A phenylalanine on one of the target's helices sat at the center of this binding site, with a tryptophan on a nearby loop offering a second aromatic surface. The target was a bacterial YCII-related domain-containing protein, and the binder was a 77-residue minibinder. Nothing was tested at the bench: the structures and all the effects on binding described here were computer predictions.

Target sequence: MPFCHVAITAAPDYLTRRAQHRDAHLARLMALRASGFVVGGGPAPDGKTADIFYRVPDPPDIARVVEEDPYFKGGVWTAYTPAVFDQFLEPWRQPPLVIDGSRAATIVEGRAADADMADFALVEARGAGRLLFGGFFPGGRTLAVMASADAAEAVGGLAETGFWEGQSLTARPWLYVL

Starting binder: EPLIDRPLTPEEEAELENKAEAAIEVLKRLKESGSNSPRTKKLKEFFMDLFLFLKRVIDQSREILARETGVSPSSLS

Backbone model:
Amino acid sequence: MPFCHVAITAAPDYLTRRAQHRDAHLARLMALRASGFVVGGGPAPDGKTADIFYRVPDPPDIARVVEEDPYFKGGVWTAYTPAVFDQFLEPWRQPPLVIDGSRAATIVEGRAADADMADFALVEARGAGRLLFGGFFPGGRTLAVMASADAAEAVGGLAETGFWEGQSLTARPWLYVL
Amino acid sequence: EPLIDRPLTPEEEAELENKAEAAIEVLKRLKESGSNSPRTKKLKEFFMDLFLFLKRVIDQSREILARETGVSPSSLS
Repeated sequence: MPFCHVAITAAPDYLTRRAQHRDAHLARLMALRASGFVVGGGPAPDGKTADIFYRVPDPPDIARVVEEDPYFKGGVWTAYTPAVFDQFLEPWRQPPLVIDGSRAATIVEGRAADADMADFALVEARGAGRLLFGGFFPGGRTLAVMASADAAEAVGGLAETGFWEGQSLTARPWLYVL
Repeated sequence: EPLIDRPLTPEEEAELENKAEAAIEVLKRLKESGSNSPRTKKLKEFFMDLFLFLKRVIDQSREILARETGVSPSSLS
């Protein structure tokens, strides 16, 4: 069953717009997670972007799933970019909802120099609790949601393996809401 | 402290068994290379540690299943 990353752009005035939609938005995401259709989600700390990870049987349905969200209907979300994983390491745990910004993580993106070796590194990192979830897109691009909120620590844990192309690893802060 | 708090699904266990087997094959090739470079030593350590780690996760999963069902972990594999 395919997993899909959706990168989301929020409206410049998203704080004003979200006030009337936030309860419905969170309730919908929690219901989708309970049904197995949302793997994880959250915004950047500045609120200008968000990342939602879906499990959808048919990838063309991802547009409908995103556009049905109260945030999209309400103009809180103004654009989105889906990407389907060709290999995904699912989270081993689904933690409680945290909406106060206290559960910070790091999204690390890169390009595997050796895809098989990078896979071993991600398997090890997930088992050790350093990787929450993530995977590979076609063409060797990777996205890893790392448990550490320290960007240097999150990048370093993958870079030190030598399995990623030099200087390809980038980090951005992320709030692990669900 | 336990590494997992629930048994692995059959699909998860198969994934880890396959990765553990693959890790040992990589380690075997590294040992057969005859290299003692610092990079090769780090790779050998990584794959040995990964193999042992994956086996421990699988063993814990089988132990959890045995407690929940009252059946020996070996009989569930």

In the starting model, the binder's two main helices gathered around target F120. Helix 1 contributed K19, A22 and V26, and helix 2 contributed F46, F47 and L50. Binder I4, L16 and V57 lay against target W92, while binder E15 and K19 formed salt bridges with target R126 and D119, respectively. Each variant was built on the best design up to that point, called the template, and compared with it. Mutations always refer to the binder.

## Variant 1: F53Y

F53, on helix 2, rested against target G127. Changing it to tyrosine was predicted to destabilize the complex severely, and the starting design remained the template.

The variant could not be placed on the target with confidence. Glycine has no side chain, so a ring can lie very close to the backbone there. Tyrosine's extra hydroxyl may have lacked either the room or a hydrogen-bonding partner.

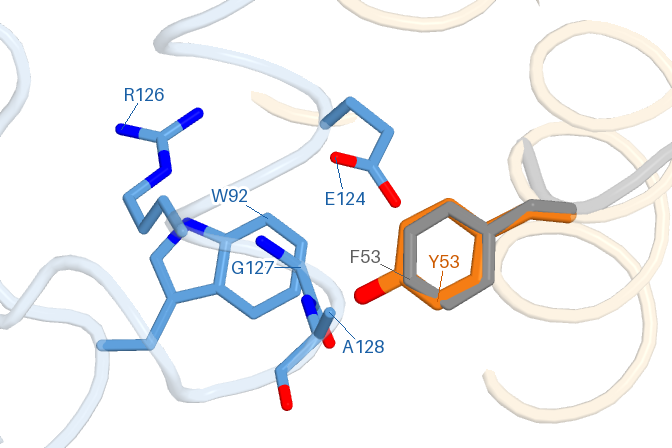
F53Y laid onto the template's pose near target W92, E124, R126, G127 and A128, with the old side chain in gray, the new one in orange and target residues in blue. Throughout, dashed lines are the polar contacts of just the one model drawn; only those that persist from model to model count as bonds in the text.

## Variant 2: K19I

K19, on helix 1, did two jobs: its charged tip paired with target D119, and its carbon chain lay along target F120 and V123. The isoleucine variant scored far below the template and was dropped.

No reliable binding geometry emerged. Isoleucine is hydrophobic, but it is shorter than lysine and cannot form a salt bridge. The position probably needed both the reach and the positive charge.

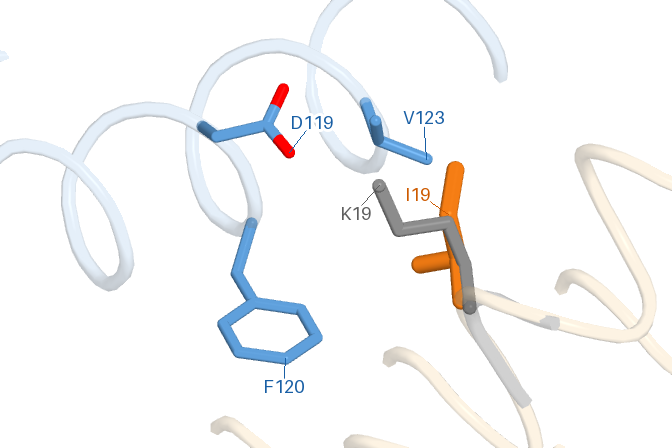
K19I laid onto the template's pose, beside target D119, F120 and V123.

## Variant 3: A23V

A23, one turn further along helix 1, only grazed target F120. With valine in its place, the complex was predicted to be much less stable, so alanine stayed.

The model no longer settled on a convincing arrangement. A light contact can look like a gap waiting to be filled, but alanine may already have used the available space. Valine also branches close to the backbone, which suits a helix less well.

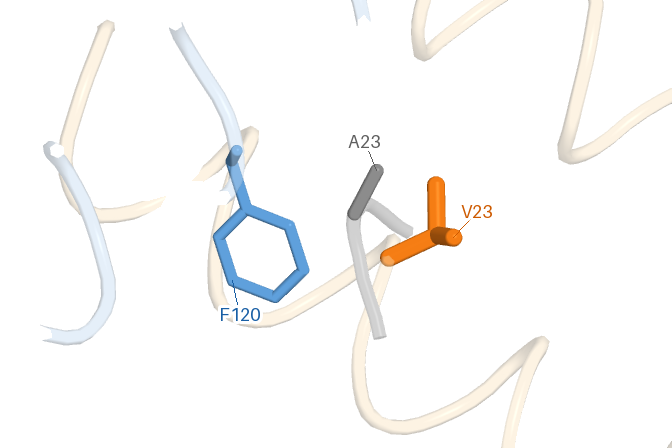
A23V next to target F120.

## Variant 4: R39M

R39, near the start of helix 2, donated a hydrogen bond to the backbone of target T161. Methionine here scored well below the template, a large loss, and was not kept.

How this variant would dock was left uncertain. Methionine retains a long, flexible chain but has no donor for a backbone carbonyl, so losing that polar anchor was a plausible cause.

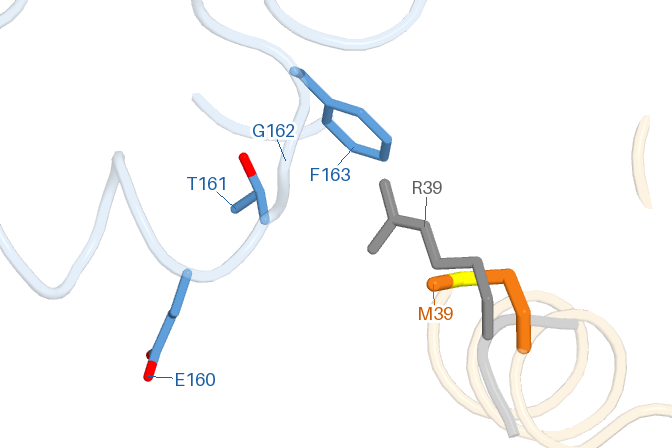
R39M near target E160, T161, G162 and F163.

## Variant 5: R6D and R39P

R6, in the binder's N-terminal loop, brushed target W92, and R39 made the hydrogen bond to target T161. Replacing them with aspartate and proline was predicted to destabilize the complex sharply. Neither mutation was carried forward.

Again there was no trustworthy pose to inspect. Proline removed the same donor as methionine had and could have distorted the helix, while aspartate reversed a charge in the loop. Since the mutations came together, the loss could not be assigned to either.

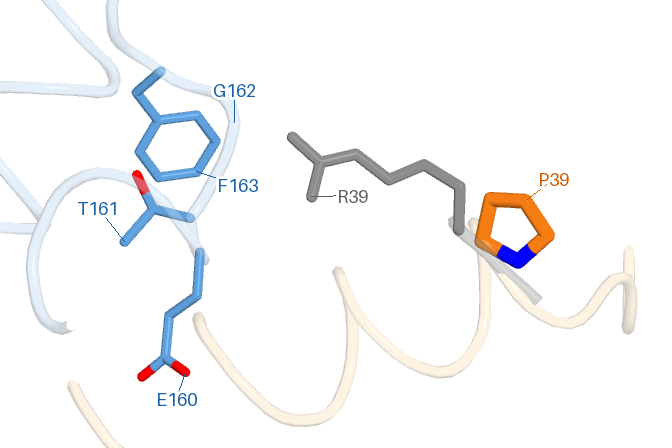
R39P laid onto the template's pose, near target E160, T161, G162 and F163.

## Variant 6: E32A

E32, toward the end of helix 1, had no lasting contact with the target. The alanine variant scored above the template and took its place.

A32 did not reach the target either, so direct contacts did not explain the gain. Alanine favors helical structure and may have steadied the binder's own fold.

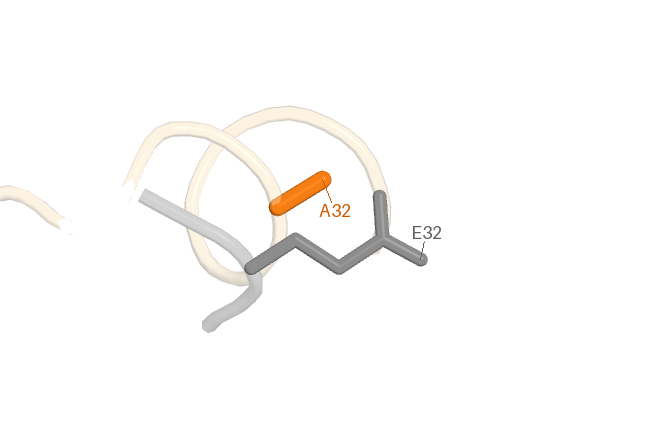
E32A, with no target residue close enough to be drawn.

## Variant 7: F53Y

In the template carrying E32A, F53 lay against target A128 as well as G127. Tyrosine, tried on this background, scored far below the template and was discarded.

As before, the binder had no dependable placement. Getting the same result on two backgrounds supported the idea that this spot accommodated a plain ring better than one with a polar tip.

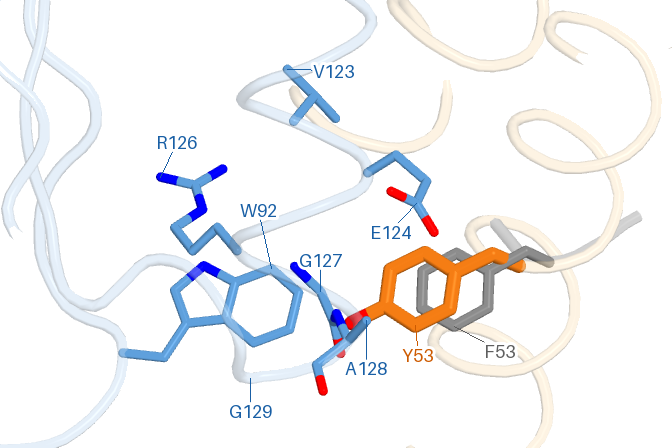
F53Y laid onto the template's pose, with target W92, V123, E124, R126, G127, A128 and G129.

## Variant 8: D49N and L50V

These two positions were neighbors on helix 2. D49 had no regular partner on the target, whereas L50 leaned on target F120 and E124. Together, the mutations were predicted to stabilize the complex greatly, and this variant became the template, with E32A retained.

N49 formed a hydrogen bond to target E124. Aspartate would tend to repel that glutamate, while asparagine has nearly the same shape and can donate to it. V50 kept the contacts with target F120 and E124 and added V123, perhaps because the smaller side chain let the helices sit closer. Neither mutation was tried alone, so the credit belonged to the pair.

The binder's N-terminal loop also rearranged. E1 took over from D5 in a salt bridge with target R93, P2 made a backbone hydrogen bond to that same arginine, and D5 formed a backbone-to-backbone hydrogen bond with target W92. Binder R6 lost its hydrogen bond to the W92 backbone, and the salt bridge from binder E15 to target R126 disappeared.

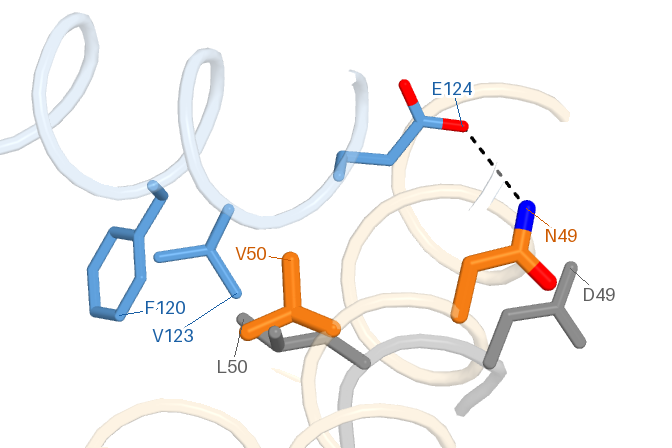
D49N and L50V beside target F120, V123 and E124, with the earlier binder laid onto the variant's pose.

## Variant 9: I64M

I64, far along helix 2, was not engaged with the target. Methionine at this position was predicted to destabilize the complex, and the template was unchanged.

M64 stayed off the target too, leaving no interface explanation. The more flexible side chain may have fitted less well within the binder itself.

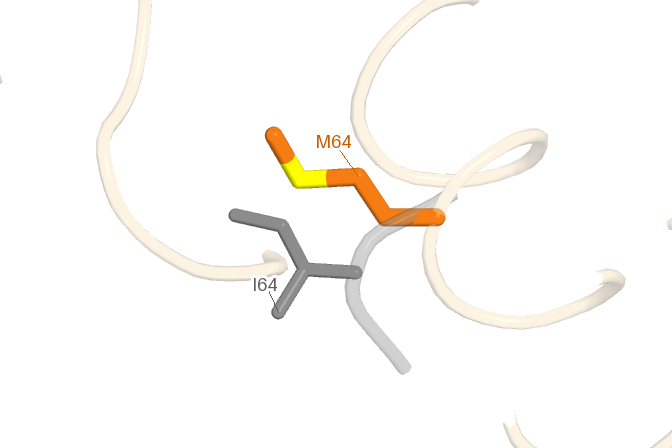
I64M, with no target residue near enough to show.

## Variant 10: S75A

S75 sat in the C-terminal loop, without a steady link to the target. Swapping it for alanine left the predicted stability about the same, and serine was kept.

A75 found no partner either, so the hydroxyl appeared to matter little.

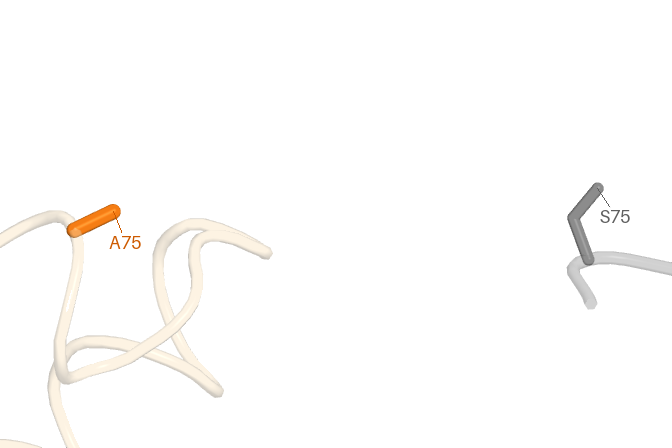
S75A with the earlier binder laid onto the variant's pose and no target residue in drawing range.

## Variant 11: F53N

In the current template, F53 touched target W92, V123, R126 and G127, bridging the tryptophan loop and the helix. The asparagine variant scored below the template and was set aside.

N53 held on to G127 alone, and binder V50 lost touch with target V123. Elsewhere, binder L3 met target W92, K19 met V123, and R39 regained a hydrogen bond to the T161 backbone that the template had lacked. Binder R6 also moved away from the like charge of target R55. These shifts apparently did not make up for the missing ring. Taken with the tyrosine results, this suggested a need for a nonpolar side chain of about phenylalanine's size.

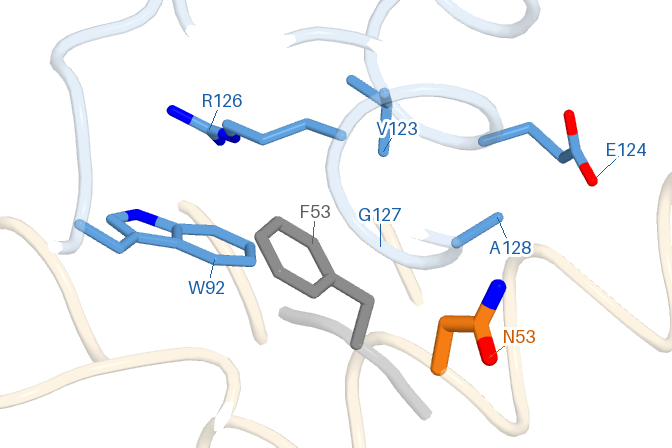
F53N among target W92, V123, E124, R126, G127 and A128.

## Variant 12: S74E

S74, another residue of the C-terminal loop, made no consistent target contact. Glutamate scored about level with the template and was not adopted.

The new charge picked up no partner on the target, which fitted a tail lying outside the interface.

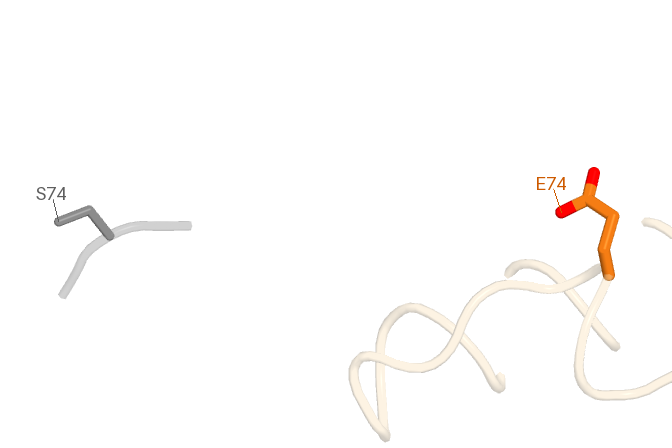
S74E with the earlier binder laid onto the variant's pose and no target residue close enough to appear.

## Variant 13: I24L and P73A

I24 on helix 1 and P73 in the C-terminal loop both stood clear of the target. Mutating them together made no appreciable difference to the predicted stability, so the template stayed.

Neither L24 nor A73 joined the interface. A conservative swap and a change in the tail seemed to be tolerated, at least as a pair.

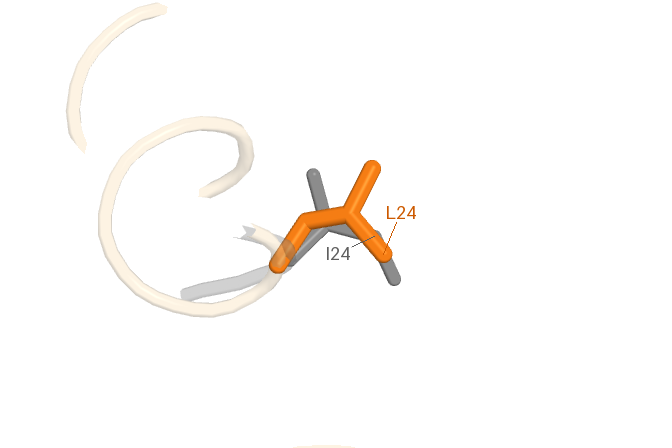
I24L, with no target residue within drawing distance.

## Variant 14: A23W

A23 still made only a glancing contact with target F120. Tryptophan was predicted to destabilize the complex drastically and was rejected.

The model gave no credible docked structure, so there was no evidence of stacking between the rings. Valine and tryptophan differ greatly in shape, yet both are larger than alanine, making lack of space the simplest explanation for both results.

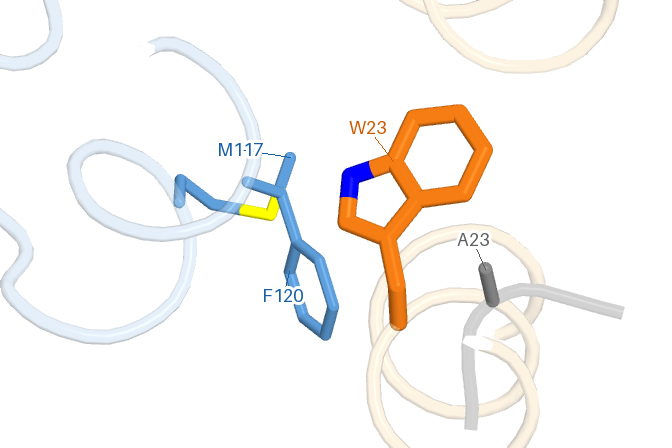
A23W beside target M117 and F120.

## Variant 15: R56E

R56, on helix 2, just skimmed target G127. Reversing its charge gave a variant that scored much like the template, and arginine was retained.

E56 no longer maintained even that light touch. The original contact probably contributed little, and the position seemed indifferent to the sign of the charge.

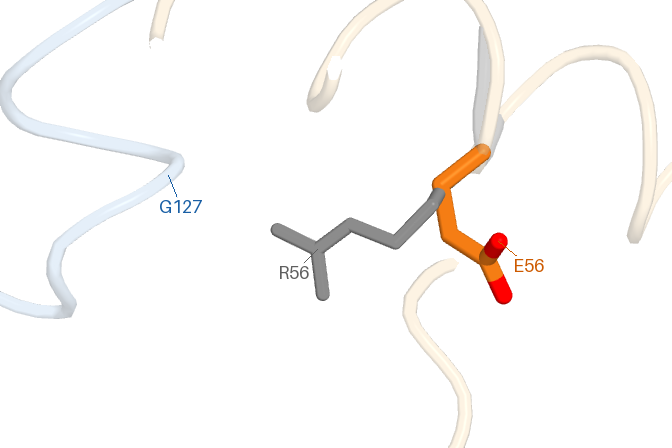
R56E near target G127.

## Variant 16: V26Y and Q60E

V26 on helix 1 had touched target M117 and F120 in the starting design, but no longer did so consistently. Q60 on helix 2 also lacked a target partner. The double mutation was predicted neither to stabilize nor to destabilize the complex noticeably, and it was not carried forward.

Y26 reached target F120, while E60 remained out of contact. Binder F46 also gained a contact with target F163, and N49 settled against target E124. The added contacts brought no net benefit, though opposing effects of the two mutations could not be excluded.

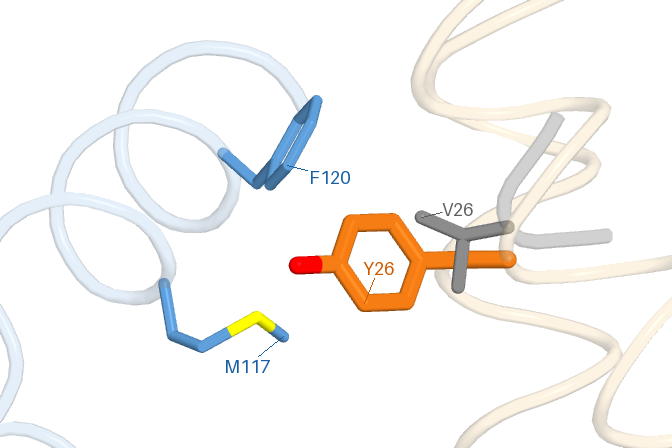
V26Y beside target M117 and F120.

## The resulting design

The best design overall was variant 8, carrying E32A, D49N and L50V. It scored far above the starting binder, and its interface was predicted with confidence.

Final sequence: EPLIDRPLTPEEEAELENKAEAAIEVLKRLKASGSNSPRTKKLKEFFMNVFLFLKRVIDQSREILARETGVSPSSLS

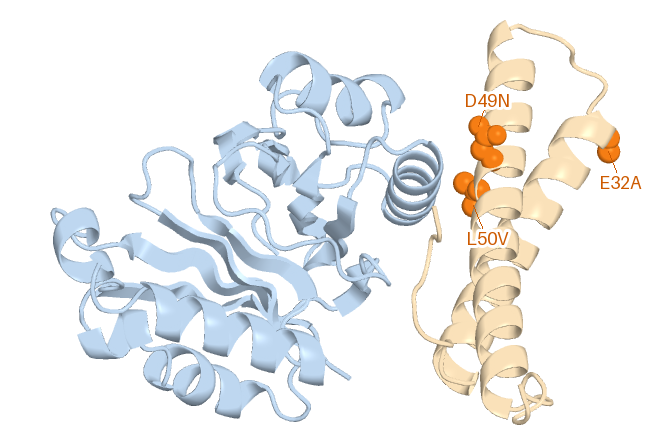
The whole final complex, with the target in pale blue, the binder in pale orange and the side chains that differ from the start as orange spheres.

## What this target wants from a binder

The predictions favored a close-fitting hydrophobic surface around target F120, supplied by binder A22, F46, F47 and V50, with alanine kept at neighboring position 23. Binder L54 covered target V123, and phenylalanine at 53 linked that helix to target W92. Binder I4, L16 and V57 also enclosed the tryptophan, while the N-terminal loop held target W92, R93 and Q94 through polar contacts. Many of these positions were never mutated, so their roles rested on the modeled structure alone.

At the acidic edges of the patch, the predictions favored lysine at 19 for target D119, and asparagine at 49 for target E124 in combination with valine at 50. Away from the interface, alanine was preferred at 32 and isoleucine at 64. Arginine at 39 mattered in the starting design, although its hydrogen bond was absent from the final one.

The changes to avoid, by these predictions, were added bulk at 23, a polar group at 53, and loss of the long, positive side chain at 19 or 39. Mutations in the C-terminal tail and charge reversal at 56 made little predicted difference.